Shaping a helical minibinder against a DUF3168 domain-containing protein

How can a helix grip a surface that is partly greasy and partly polar? The site on this DUF3168 domain-containing protein consists mostly of strands, where hydrophobic side chains lie among amides, hydroxyls and charges. A binder has to cover the former without stripping water from the latter and leaving them unpartnered. All structures and binding effects described here are computational predictions, and none has been measured.

Target: MSNQAIAAALAQRLALLNLPTAYENAPFTPVAGQTFIAENFLPVATQAVGIASNSSDNFGGIYQVTVHAPTGSTKGAGYAMAKQVQDHFPRGLVLTYQGQPVTIMQSSQGPSFTDGDRWLVPVSINYRGFA

Starting binder: SREELFRALFALVDELEAKYGSSAIVAFDFFVYFLSQGASPEEMARAIRRNASSFSSDAREVLEILLREFRRLQQ

Backbone model:
């Protein structure tokens, strides 16, 4: 299990929504007035558990998917897209990439806030990958 | 490291959820976004001030606790 495999599993799942998506470290040019989502993969290192052998390191973290709505759009549209994302990553969902499971532990939707000329709704998806 | 910073703040939010309920989660979602953008503690402080009206008093209190810890961890 690697963080690259976990990120790939999460991104493949996100892509199934067919929403305008800014993937981390990939170019994305939004259309004027377009609401889109942007992903950020935020791993949290886990300790190797002491005894020996193959590490059973718990690969966990947050996959944050943030809705970016243009100035002047209704907040309802942004919240609707955030709900669509949240519902797409329900607690207990198991994703598999290259034989390695990634489990969704929970997802939450924050309130909207502003950054620059856009307002944003974050969806934070807590995941765990197990060896 | 960034990963260590994130782990410490994540653990702190778990504790704060017991006292502040969903306000801790709401605050953390905001905080995490700006951390993912590479915000310094001072940039975070400005973002909190700019968006203060979007948060309950409990959420703002959580944000200030997180900011204090972020500053401490950057020492």
């Amino acid at each position: 299990m690697s963080n690259q495999a976990i990120a790939a599993a999460l991104a493949q799942r996100l892509a199934l929504l067919n929403l305008p998506t800014a993937y981390e470290n990939a170019p994305f040019t939004p259309v004027a007035g377009q609401t889109f989502i942007a992903e950020n993969f935020l791993p949290v290192a886990t300790q190797a558990v002491g005894i020996a052998s193959n590490s059973s390191d718990n690969f966990g973290g947050i996959y944050q998917v943030t809705v970016h709505a243009p100035t002047g759009s209704t907040k309802g549209a942004g919240y609707a897209m955030a709900k669509q994302v949240q519902d797409h990553f329900p607690r207990g969902l198991v994703l598999t990439y290259q034989g390695q499971p990634v489990t969704i532990m929970q997802s939450s939707q924050g309130p909207s806030f502003t950054d620059g000329d856009r307002w944003l709704v974050p969806v934070s998806i807590n995941y765990r990958g197990f060896a | 490291s960034r990963e260590e910073l994130f782990r410490a703040l994540f653990a702190l939010v778990d504790e704060l959820e017991a006292k502040y309920g969903s306000s801790a989660i709401v605050a953390f979602d905001f905080f995490v976004y700006f951390l993912s953008q590479g915000a310094s503690p001072e940039e975070m402080a400005r973002a909190i001030r700019r968006n203060a009206s979007s948060f309950s008093s409990d959420a703002r209190e959580v944000l200030e606790i997180l900011l204090r810890e972020f500053r401490r961890l950057q020492q």

Each mutant is compared with the working design, the best so far, which is initially the starting binder.

What does S54N do? Binder Ser54, in helix 3, only grazes target Ser112. The predicted effect is neutral, and the substitution is not kept. Asparagine brushes Ser112 and Phe113, apparently too lightly to matter.

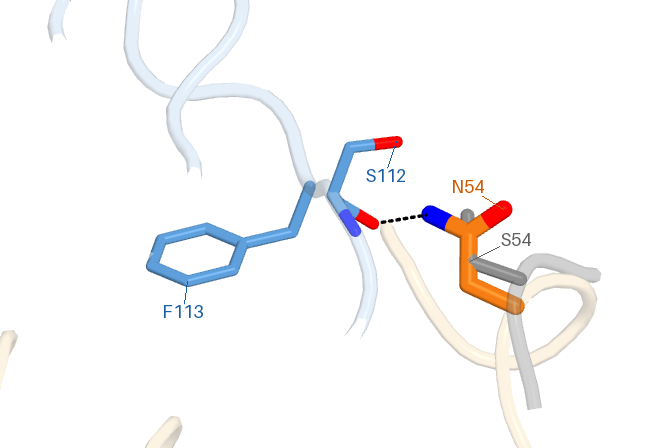
S54N near target Ser112 and Phe113, with the old side chain gray, the new one orange and target residues blue. Each close-up shows one of several predicted models, with close polar atoms joined by dashes; a bond that most other predictions lack is treated as absent in the text.

How does N51S fare? Binder Asn51, also in helix 3, hydrogen-bonds to both the backbone and side chain of target Thr114. The mutant is predicted to bind more weakly and is dropped. It has no reliable modelled position, but serine may be too short to make the amide's bonds.

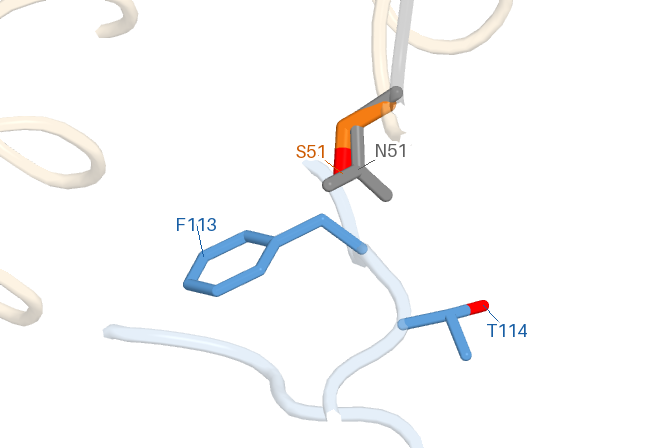
N51S beside target Phe113 and Thr114.

What about D29H + F34M + N51A? In helix 2, binder Asp29 hydrogen-bonds to target Gln64, Ser108, Ser124 and the Gly110 backbone, while Phe34 rests on target Phe113 and Asp115. Binder Asn51 holds Thr114. The calculation disfavors the combination and cannot place it confidently. Alanine cannot replace the amide's bonds, but any of the three substitutions could be responsible.

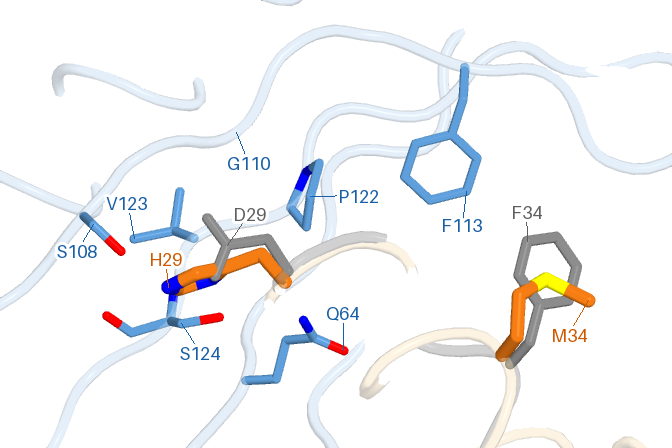
D29H and F34M, laid onto the earlier design's pose, with target Gln64, Ser108, Phe113 and Ser124.

What happens with R7W + D29I + V32Q? Binder Arg7, in helix 1, lies against target Val44 and bonds to the Ala45 backbone. Binder Asp29 has its polar network, and Val32 touches target Gln64. This trio is predicted to destabilize the complex and is discarded. Its docking is uncertain, and the cost of added bulk cannot be separated from that of altered polarity.

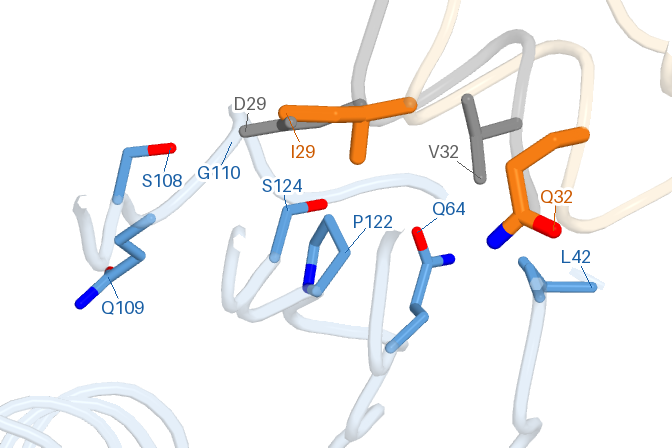
D29I and V32Q among target Leu42, Gln64, Ser108 and Ser124.

How does the interface respond to Y33T? Binder Tyr33, in helix 2, contacts target Thr66, Phe113, Asp115 and Leu120. It hydrogen-bonds to Asp115 and, through its backbone, to Gln64. The predicted effect is negative, so tyrosine stays. No dependable pose emerges; threonine keeps a hydroxyl but probably lacks the reach to fill this space.

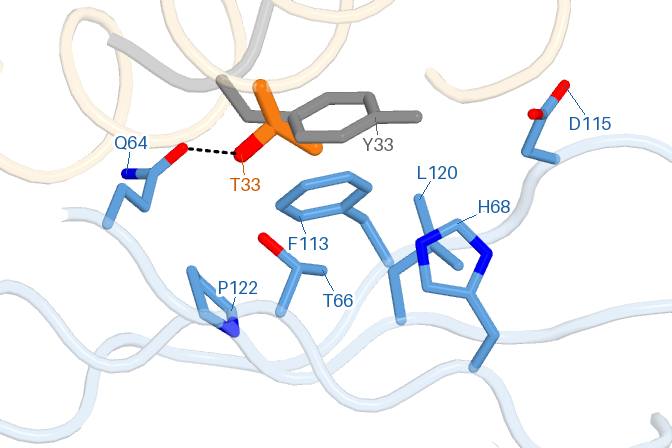
Y33T with target Thr66, Phe113, Asp115 and Leu120.

What comes of E3L + F6L + Q37K? In helix 1, binder Glu3 skims target Pro43 and Ala45, and Phe6 covers Leu42, Val44 and Ile62. Binder Gln37 just reaches target Asn40. The mutant is predicted to be harmless, though no improvement, and is set aside. Leu3 sits against Pro43, Leu6 retains only Val44, and Lys37 grazes Asp115. Elsewhere, binder Ser54 bonds to the target's Ser112 backbone and binder Phe55 meets Pro111, so gains may offset losses.

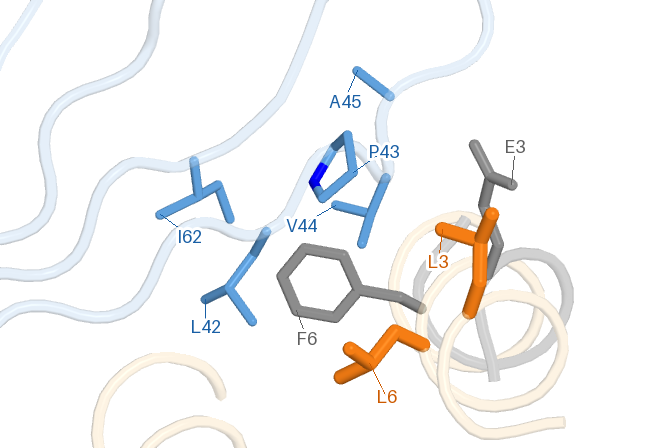
F6L and E3L with target Leu42, Pro43, Val44 and Ile62.

What does F30Y change? Binder Phe30, in helix 2, leans on target Phe113. The substitution is predicted to be harmful and is left behind. Without a trustworthy pose the cause is uncertain, but the added hydroxyl may crowd a close fit between rings.

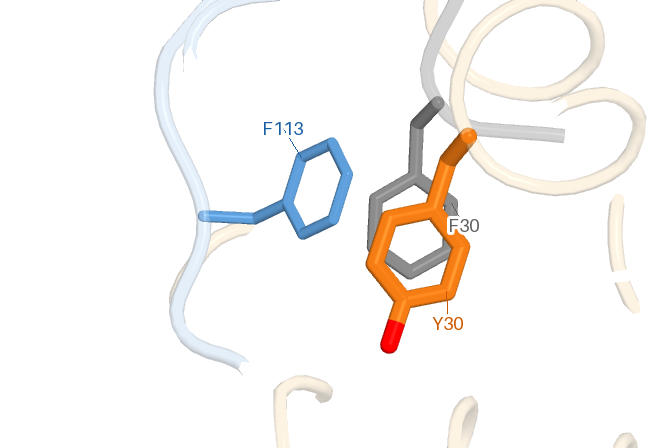
F30Y beside target Phe113.

How does N51H compare? It replaces the binder amide that bonds to target Thr114. Weaker binding is predicted, and asparagine remains. The mutant's placement is unresolved. Histidine can donate and accept hydrogen bonds, but its ring probably presents them in an unsuitable geometry.

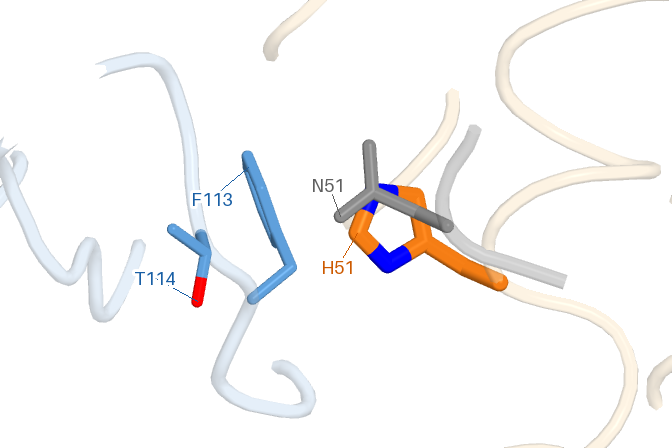
N51H beside target Phe113 and Thr114.

And F30L? This removes the binder ring that contacts target Phe113 while keeping the position hydrophobic. It is disfavored by the calculation and not adopted. There is no firm pose to inspect, but the leucine and tyrosine results together suggest a preference for phenylalanine's flat, nonpolar shape.

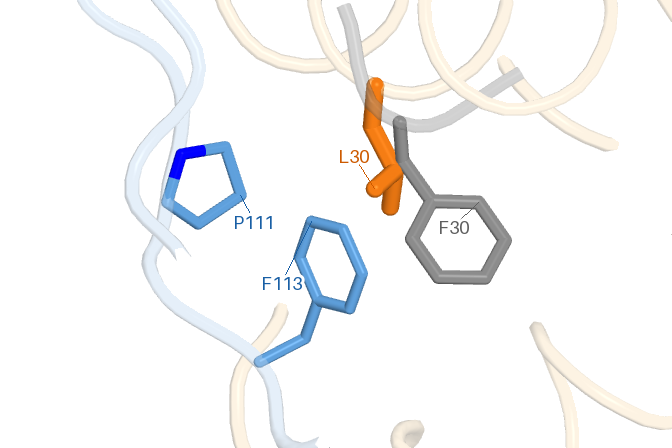
F30L near target Pro111 and Phe113.

What does R7A do? Binder Arg7 contacts target Val44 and hydrogen-bonds to the Ala45 backbone. The substitution is predicted to stabilize the complex and enters the working design. Alanine only grazes those residues, but binder Glu3 gains a backbone-to-backbone hydrogen bond with Ala45. Removing a long, flexible side chain may let helix 1 settle better.

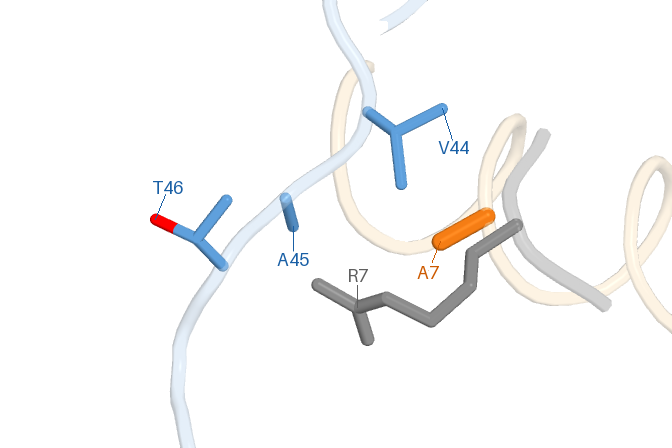
R7A with target Val44, Ala45 and Thr46.

How does Y33H fare? In the working design, binder Tyr33 contacts target Thr66, His68, Phe113 and Leu120 and bonds to Asp115 and Gln64. The predicted effect is strongly negative, and the mutant is dropped. It cannot be docked with confidence. The smaller, more polar ring probably matches neither tyrosine's packing nor its reach.

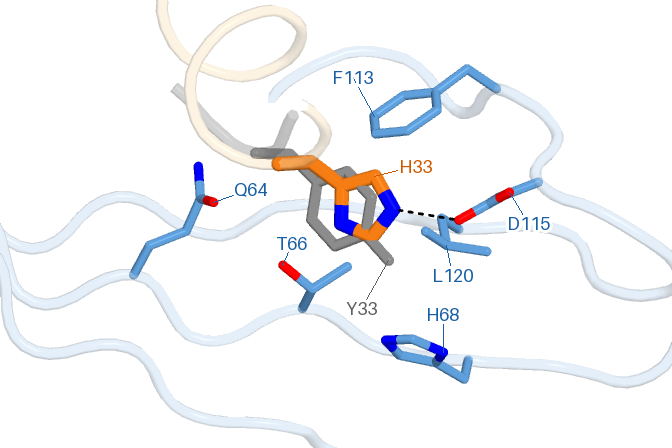
Y33H with target Thr66, His68, Phe113, Asp115 and Leu120.

What follows from R50L? Binder Arg50, in helix 3, makes no lasting target contact. Predicted binding is essentially unchanged, so arginine stays. Leucine finds no partner either. Binder Glu3 loses its contacts with target Ala45, and binder Asp29 its packing against Gly110, without evident cost.

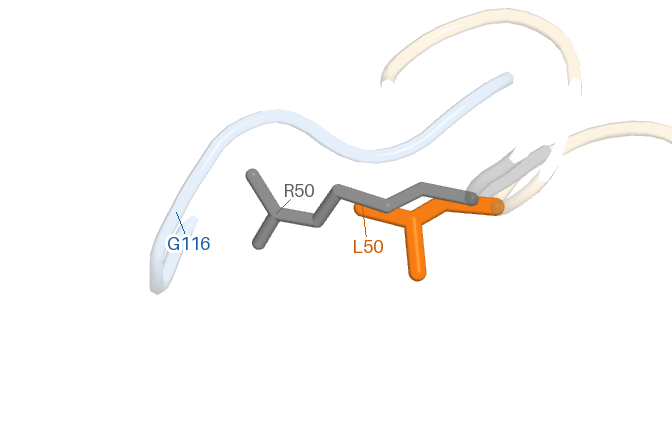
R50L with target Gly116.

What about R2F? Binder Arg2, at the start of helix 1, forms a salt bridge with target Glu24. The mutant is predicted to bind more tightly and becomes the working design. Phe2 lies against target Leu42, although the binder gives up the salt bridge, Glu3's backbone bond and Asp29's packing on Gly110. Covering leucine is plausibly worth more than an ion pair that competes with water.

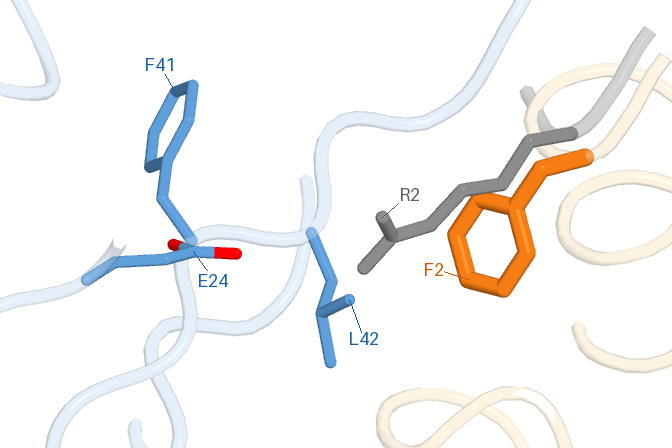
R2F with target Glu24, Phe41 and Leu42.

What is the effect of Y33F? It removes just the hydroxyl with which binder Tyr33 bonds to target Asp115, leaving the ring that packs among Thr66, His68, Phe113 and Leu120. The substitution is predicted to destabilize the complex and is not kept. Phenylalanine retains Thr66, Phe113, Leu120 and the backbone bond to Gln64, but loses Asp115 and His68. The hydroxyl therefore seems to contribute something the ring cannot.

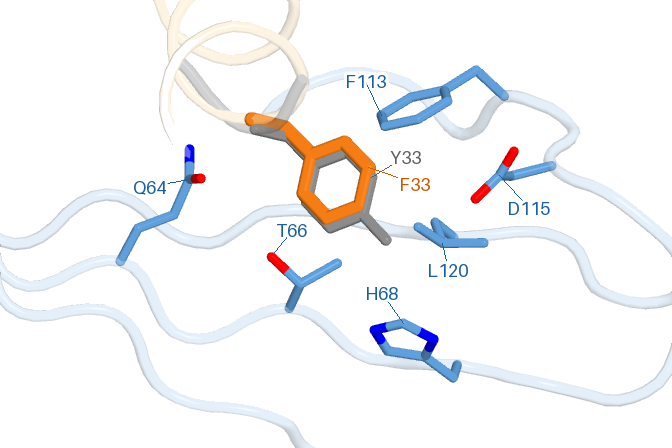
Y33F with target Thr66, His68, Phe113, Asp115 and Leu120.

What does V32Q do alone? Binder Val32, in helix 2, now touches target Leu42 and Gln64 only lightly. The calculation strongly disfavors the mutant, so valine remains. Glutamine contacts Leu42, but binder Phe6 loses target Pro43 and Ile62, and binder Phe28 also loses Ile62. A longer, polar side chain seems to disturb the surrounding hydrophobic cluster, which may also have hurt the earlier triple mutant containing it.

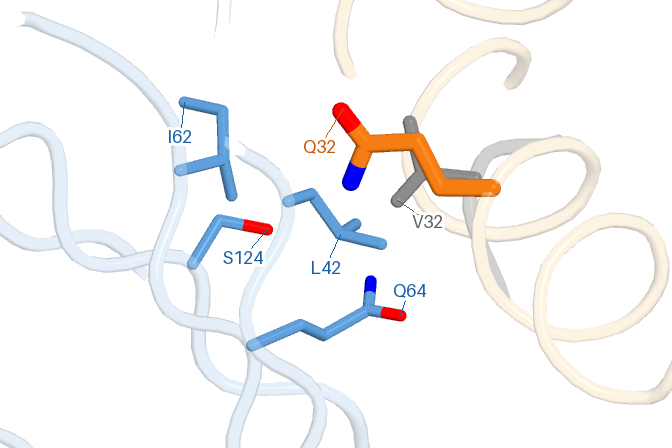
V32Q with target Leu42, Ile62, Gln64 and Ser124.

How does D29S + A59E turn out? Binder Asp29 bonds to target Ser108 and Ser124 and, through its backbone, to Gln64. Binder Ala59, in helix 4, has no steady target contact. The pair is predicted to be helpful, and both are carried forward. Ser29 keeps the Gln64 bond and packs against Pro122, while Glu59 stays clear of the target. Binder Phe10 gains target Gly61, though Tyr33 loses its Gln64 bond and Ser36 its Leu42 contact. A small, neutral residue at 29 may be easier to bury, but neither substitution was tried alone.

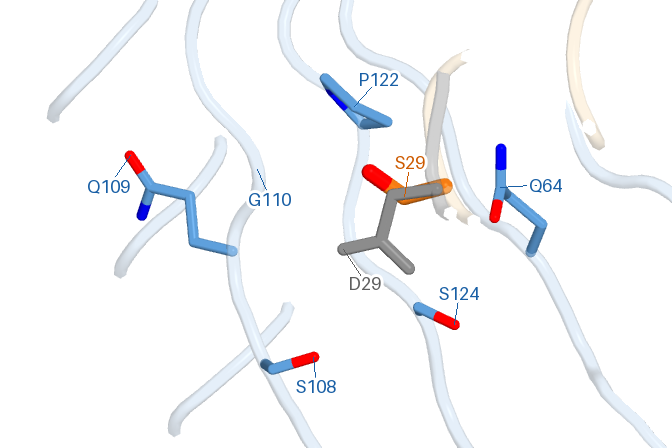
D29S with target Gln64, Ser108, Pro122 and Ser124.

What happens with E4N + V26S + S36A? Binder Glu4, in helix 1, has no persistent target contact. In helix 2, Val26 rests on target Pro111, and Ser36 touches and hydrogen-bonds to target Asn40. The predicted effect is strongly positive, and all three are kept. Asn4 remains unengaged, Ser26 skims Gln109, Gly110 and Pro111, Ala36 lies against Asn40, and binder Val32 now packs against Leu42. Smaller side chains might seat helix 2 more snugly, but these contacts neither explain so large a gain nor single out one substitution.

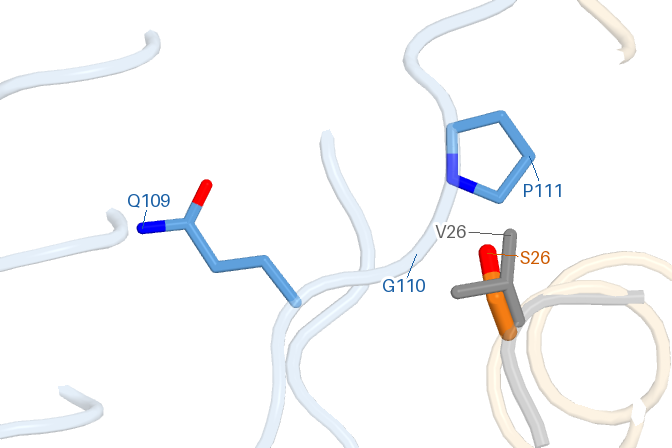
V26S with target Gln109, Gly110 and Pro111.

Which design comes out best? It carries R2F + E4N + R7A + V26S + D29S + S36A + A59E. The calculation favors it greatly over the starting binder and models its interface confidently.

Final binder: SFENLFAALFALVDELEAKYGSSAISAFSFFVYFLAQGASPEEMARAIRRNASSFSSDEREVLEILLREFRRLQQ

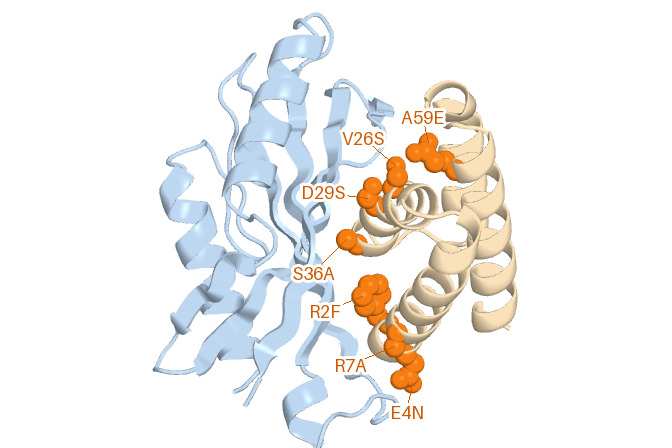
The final complex, with the target pale blue, the binder pale orange and side chains that differ from the start as orange spheres.

So what does this target want from a binder? The predictions favor hydrophobic cover for target Leu42, Val44 and Ile62, supplied by binder Phe2, Phe6, Phe10, Phe28 and a compact Val32. Around target Phe113 they favor aromatic rings: phenylalanine at binder position 30 and tyrosine at 33, its hydroxyl paired with target Asp115. Binder Phe34 adds packing there but was never changed alone. At binder position 51, they favor an asparagine that reaches the target's Thr114 backbone.

Small residues appear to suit binder position 7 and, on the evidence of combined substitutions only, positions 26, 29 and 36. The calculations argue against glutamine at 32 and against every replacement tried at 30, 33 and 51. Mutants with histidine or isoleucine at 29 also fare worse, though other substitutions may be responsible.